The surface this nanobody covers has a helical face, an exposed strand edge and a loop carrying a phenylalanine. It belongs to a ferrous iron transporter FeoA-like domain-containing protein from Chloroflexota.

Target sequence: MLKDVNSTENNGKTRLSEIKNGIQVRIASFEGEPDYRLKLNRYGLFQGDLVRVVRHAPFDGPVLLEVRGMEIALGRGIAANILVEVPACDLP

Starting nanobody: QLQLVESGGGLVQAGGSMRLSCAASGSIINDIMGWHRQAPGKQRELVAAIGSGRTAYDDSVKGRFTISRDNTKNTVYLQMNSLKVEDTAVYYCARIGKDPVSPVYWGQGTQVTVSS

Residues are numbered sequentially along each chain, not by an antibody scheme. All structures and effects described here come from computed predictions of the interface, not from measurements.

At the start, the nanobody's Ile32 in CDR1 and Ala49, Arg54 and Ala56 in CDR2 gather around target Phe59. CDR3 runs along the strand edge, with Pro100, Ser102 and Val104 forming backbone hydrogen bonds to target Gly75, Ala73 and Glu71, respectively. Each mutant is built on the running best, initially this design, and its substitutions are kept only if it ranks higher.

## Position 98

Leucine in place of Lys98 in CDR3 leaves predicted binding essentially unchanged. The lysine has no steady partner, and the leucine only grazes target Pro62, probably too lightly for its hydrophobic surface to matter.

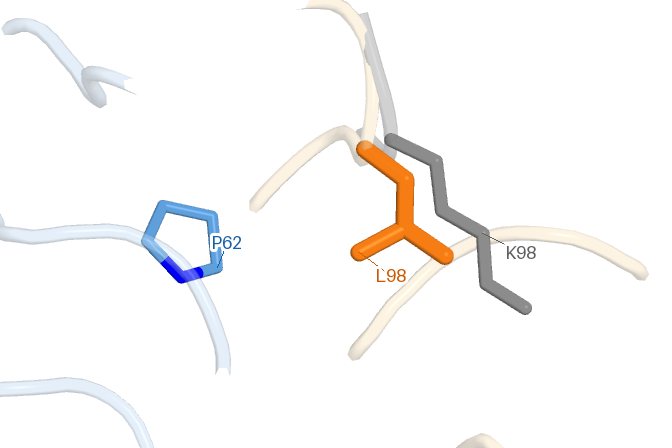
Leucine (orange) in place of Lys98 (gray), with target Pro62 (blue). In every panel, a dashed line is a polar contact in that particular model; some don't hold up in repeat predictions, and the text doesn't count them.

## Position 100

With tryptophan in place of Pro100, the mutant ranks lower. Proline rests against target Tyr36 and Ile78, whereas the mutant cannot be placed on the target with confidence. The large indole may not fit against these helices, and the loop loses proline's rigidity.

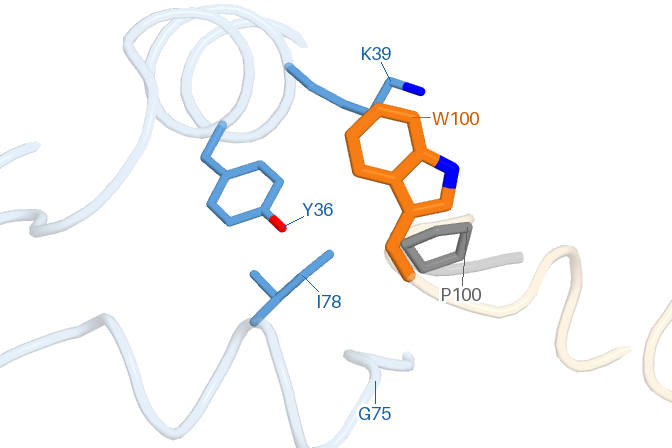
Tryptophan in place of Pro100, with target Tyr36, Lys39, Gly75 and Ile78.

## Positions 55 and 102

Phenylalanine in place of Thr55 and leucine in place of Ser102 make predicted binding much weaker. Thr55 only brushes target Phe59, while Ser102 pairs with the backbone of target Ala73. No reliable complex emerges for the mutant, and added bulk at either site could be responsible.

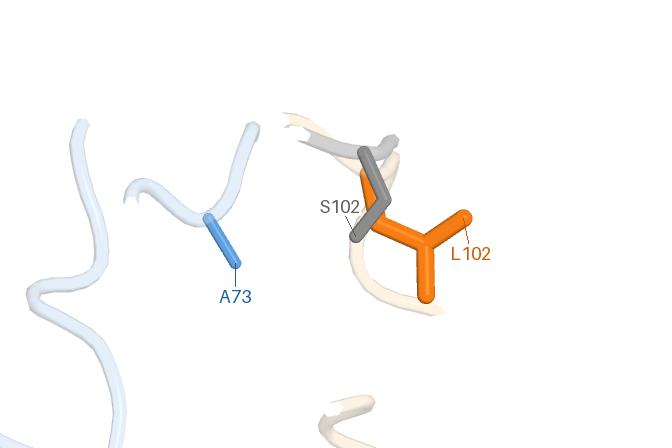
Leucine in place of Ser102, with target Ala73.

## Positions 56 and 104

A mutant with phenylalanine in place of Ala56 and asparagine in place of Val104 underperforms in silico. Ala56 lies against target Phe59, and Val104 against target Glu71 and Ile72. The new arrangement is uncertain, but phenylalanine could crowd the target loop, and asparagine generally suits a strand less well than valine.

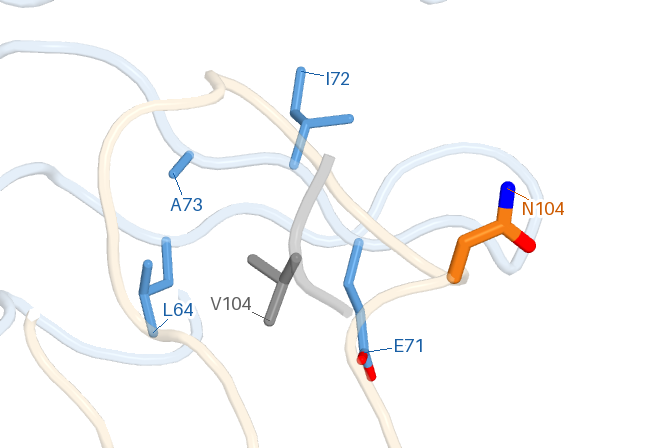
Asparagine in place of Val104, overlaid on the earlier design's pose, with target Leu64, Glu71, Ile72 and Ala73.

## Positions 51 and 96

With leucine in place of Gly51 and arginine in place of Ile96, the design ranks far lower. Gly51 scarcely reaches target Phe59, while Ile96 sits on target Pro62 and Leu64. The mutant has no dependable placement. Burying a charge on that nonpolar patch could be costly, though this pair alone cannot separate the substitutions.

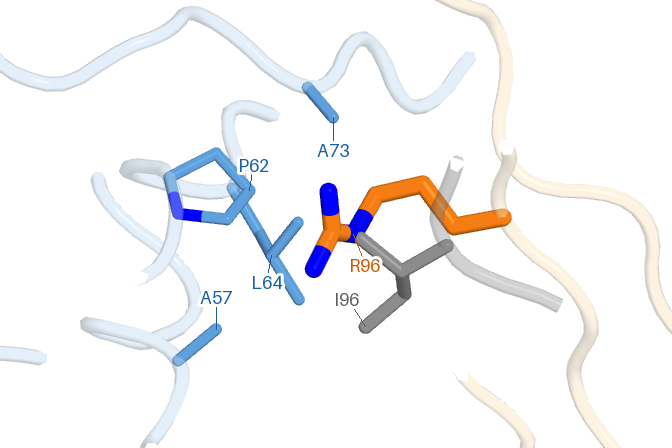
Arginine in place of Ile96, with target Ala57, Pro62, Leu64 and Ala73.

## Positions 32 and 102

Tyrosine in place of Ile32, together with glycine in place of Ser102, reduces predicted binding. The modelled complex is too uncertain to show new contacts. Tyrosine may be too large for isoleucine's spot beside target Phe59, or glycine may loosen the backbone that bonds to target Ala73.

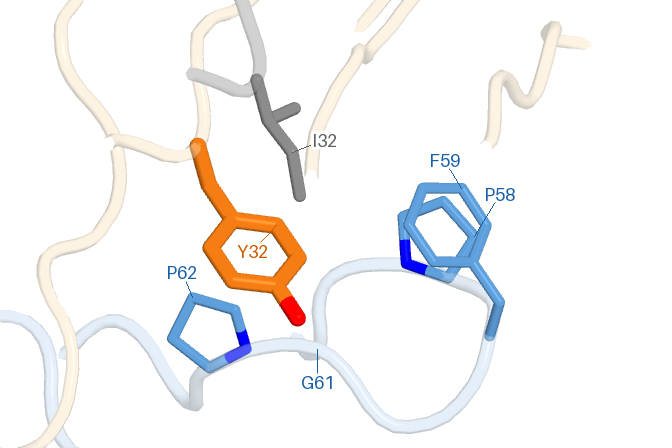
Tyrosine in place of Ile32, with target Pro58, Phe59, Gly61 and Pro62.

## Positions 100 and 104

Threonine in place of Pro100 and leucine in place of Val104 give weaker predicted binding. The original residues hold either end of the paired CDR3 stretch, at target Gly75 and Glu71. No clear binding mode appears, perhaps because proline's ring or valine's branching near the backbone helps shape that stretch.

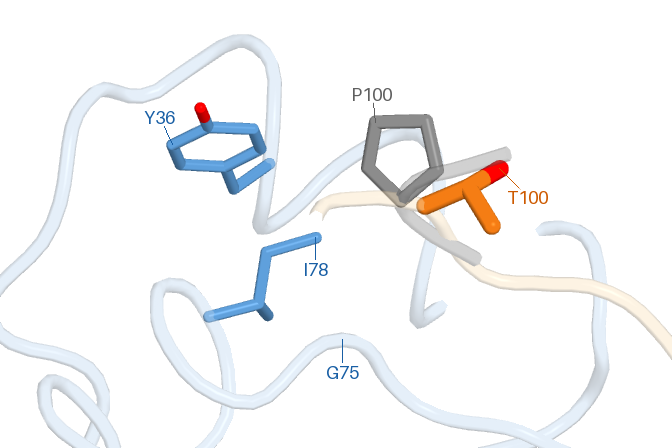
Threonine in place of Pro100, with target Tyr36, Gly75 and Ile78.

## Position 102

Phenylalanine in place of Ser102 ranks lower, and the mutant's position on the target is unresolved. Phenylalanine could in principle make the same backbone bond to target Ala73, so its ring is the likely obstacle. The earlier leucine and glycine mutants also fit a preference for serine, although each carries a second substitution.

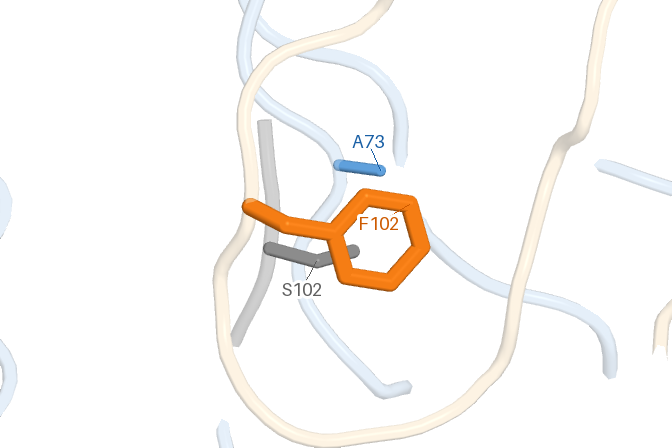
Phenylalanine in place of Ser102, with target Ala73.

## Positions 32 and 56

With valine in place of Ile32 and aspartate in place of Ala56, predicted binding is reduced. Both original residues touch target Phe59, and the mutant yields no trustworthy structure. Valine offers that ring less surface and aspartate would put a charge beside it, so either could contribute.

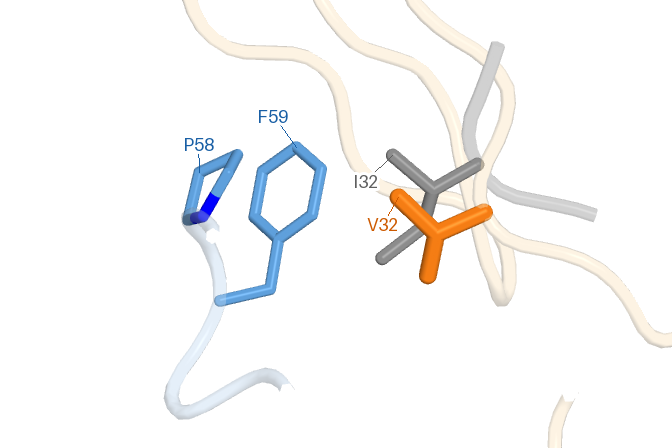
Valine in place of Ile32, with target Pro58 and Phe59.

## Position 103

Glycine in place of Pro103 underperforms the running best in silico. Proline lies against target Tyr43, a common pairing of rings, while the mutant's contacts are uncertain. Glycine removes that side chain and frees the backbone, and both effects plausibly hurt.

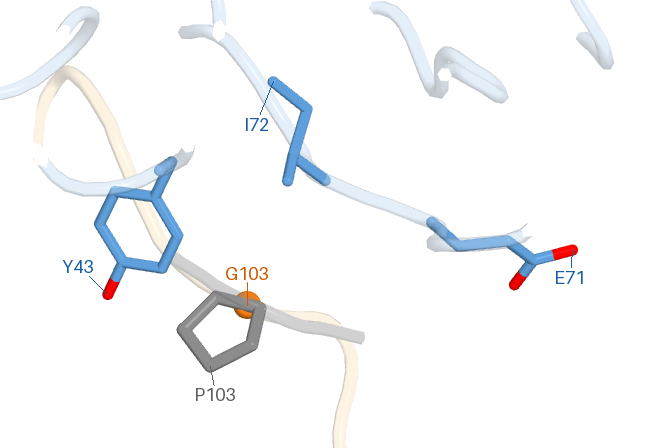
Glycine in place of Pro103, with target Tyr43, Glu71 and Ile72.

## Position 55

Serine in place of Thr55 ranks about level with the running best, so threonine stays. Both make only glancing contact with target Phe59, suggesting that threonine's extra methyl group adds little.

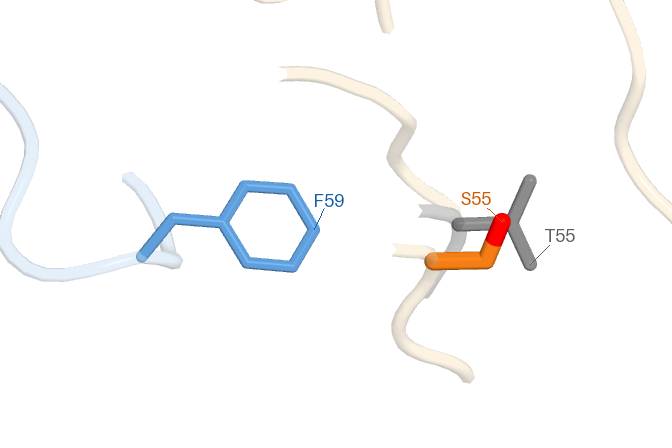
Serine in place of Thr55, with target Phe59.

## Position 104

With proline in place of Val104, predicted binding is weaker. Valine pairs with the backbone of target Glu71 and leans on target Ile72, but the mutant finds no convincing fit. Proline lacks an amide hydrogen and bends the chain, which probably disrupts the strand pairing.

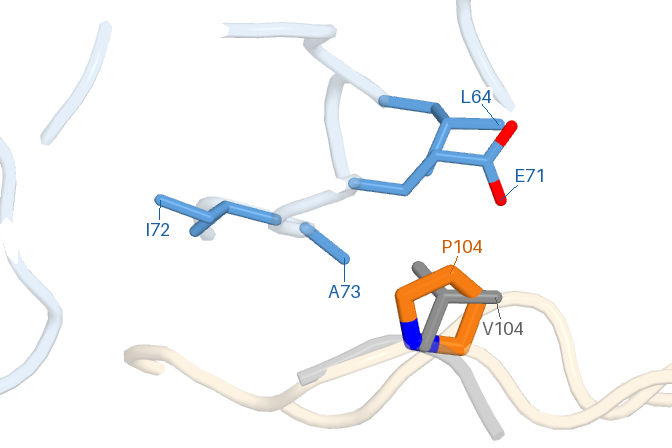
Proline in place of Val104, with target Leu64, Glu71, Ile72 and Ala73.

## Position 51

Leucine in place of Gly51, this time alone, improves predicted binding and becomes part of the running best. Where glycine hardly reaches target Phe59, leucine settles against the ring, apparently filling spare room in the cluster around it.

This also clarifies the earlier mutant that combines Leu51 with Arg96. The two differ only at position 96, so the arginine looks responsible for that large drop.

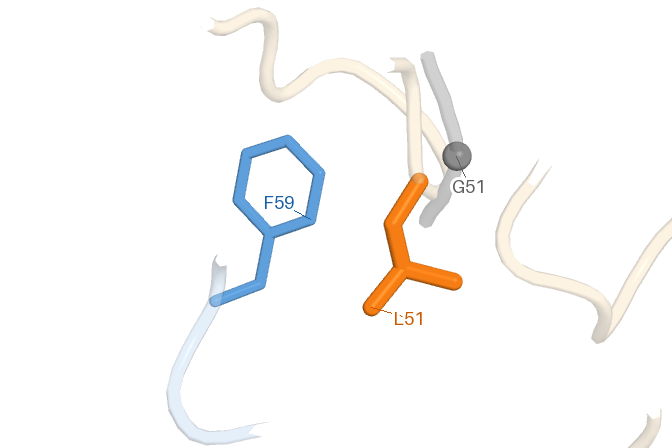
Leucine in place of Gly51, with target Phe59.

## Positions 50 and 56

Adding leucine in place of Ile50 and leucine in place of Ala56 makes the design rank far lower. Ile50 is marginal to target Phe59, whereas Ala56 presses directly on it, and the mutant cannot be positioned reliably. Every mutant that enlarges position 56 has lost ground, which suggests tight space, though none changes it alone.

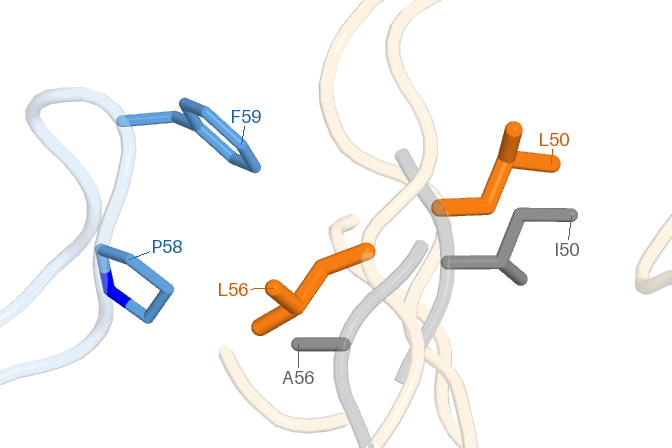
Leucines in place of Ile50 and Ala56, with target Pro58 and Phe59.

## Position 100 again

Valine in place of Pro100 reduces predicted binding. Like proline, it touches target Tyr36 and Ile78 and keeps the backbone bond to target Gly75, so the contacts do not explain the loss. A need for proline's fixed backbone geometry would fit this result as well as the tryptophan and threonine mutants.

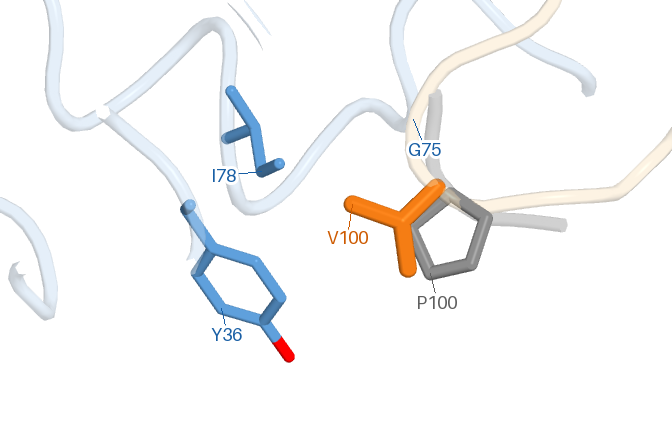
Valine in place of Pro100, with target Tyr36, Gly75 and Ile78.

## Position 101

Isoleucine in place of Val101 outperforms the running best in silico and is carried forward with Leu51. In the Leu51 design, valine contacts target Lys39, Leu40, Tyr43 and Leu74. Isoleucine keeps these, reaches target Tyr36 and Ile78, and forms a hydrogen bond from its backbone to Lys39. Nearby, the nanobody's Val104 gains contact with target Leu64. The extra carbon seems to fill a largely hydrophobic pocket more completely while preserving valine's branched shape.

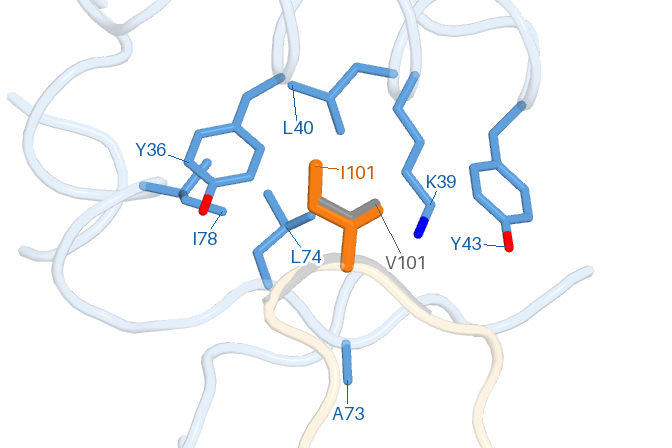
Isoleucine in place of Val101, with target Tyr36, Lys39, Leu40, Tyr43, Ala73, Leu74 and Ile78.

## Positions 97 and 99

Serine in place of Gly97 and glutamate in place of Asp99 give stronger predicted binding, and both are kept. Neither position has a steady target contact before or after, so the contacts offer no explanation. An effect on the shape of CDR3 is possible, but neither substitution can be credited alone.

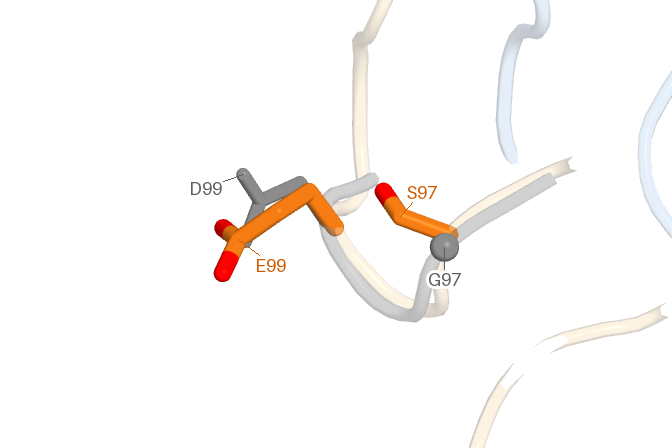
Serine in place of Gly97 and glutamate in place of Asp99, with no target residue close enough to be drawn.

## What this target wants from a binder

The best design overall carries Leu51, Ser97, Glu99 and Ile101. It ranks far higher than the starting nanobody, and its interface is predicted with confidence.

Final nanobody: QLQLVESGGGLVQAGGSMRLSCAASGSIINDIMGWHRQAPGKQRELVAAILSGRTAYDDSVKGRFTISRDNTKNTVYLQMNSLKVEDTAVYYCARISKEPISPVYWGQGTQVTVSS

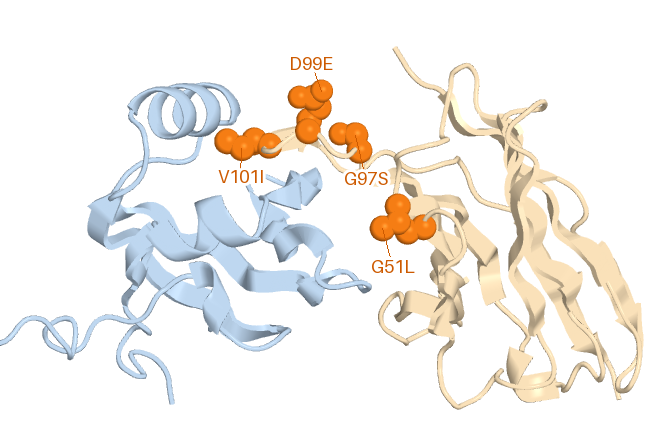
The whole final complex, with the target in pale blue, the nanobody in pale orange and the side chains that differ from the start as orange spheres.

Around target Phe59, the predictions favor a snug, mostly nonpolar enclosure made of the nanobody's Ile32, Ala49, Leu51, Arg54 and Ala56. Position 51 has room for leucine, while position 56 is probably best left small. The nanobody's Ile96 supplies hydrophobic cover for target Pro62 and Leu64. The framework takes part too, with Leu46 on target Arg55 and Pro58 and Trp106 on target Glu71, though no mutant tests these contacts.

Along the strand edge and helices, the predictions favor a CDR3 that keeps its backbone bonds to target Gly75, Ala73 and Glu71. That means prolines at 100 and 103 against target Tyr36 and Tyr43, isoleucine reaching into the helical face at 101, a small serine at 102 and a strand-friendly valine at 104. Ser97 and Glu99 are favored as a pair, without steady contacts of their own.

The predictions argue against arginine at 96, large aromatic rings at 100 or 102, giving up either of those prolines, and introducing one at 104. The substitutions tested alone at the fringe positions 55 and 98 make little difference. Where the contacts do explain a predicted gain, it appears to come from extending an aliphatic side chain toward hydrophobic target surface while leaving the backbone pairing intact.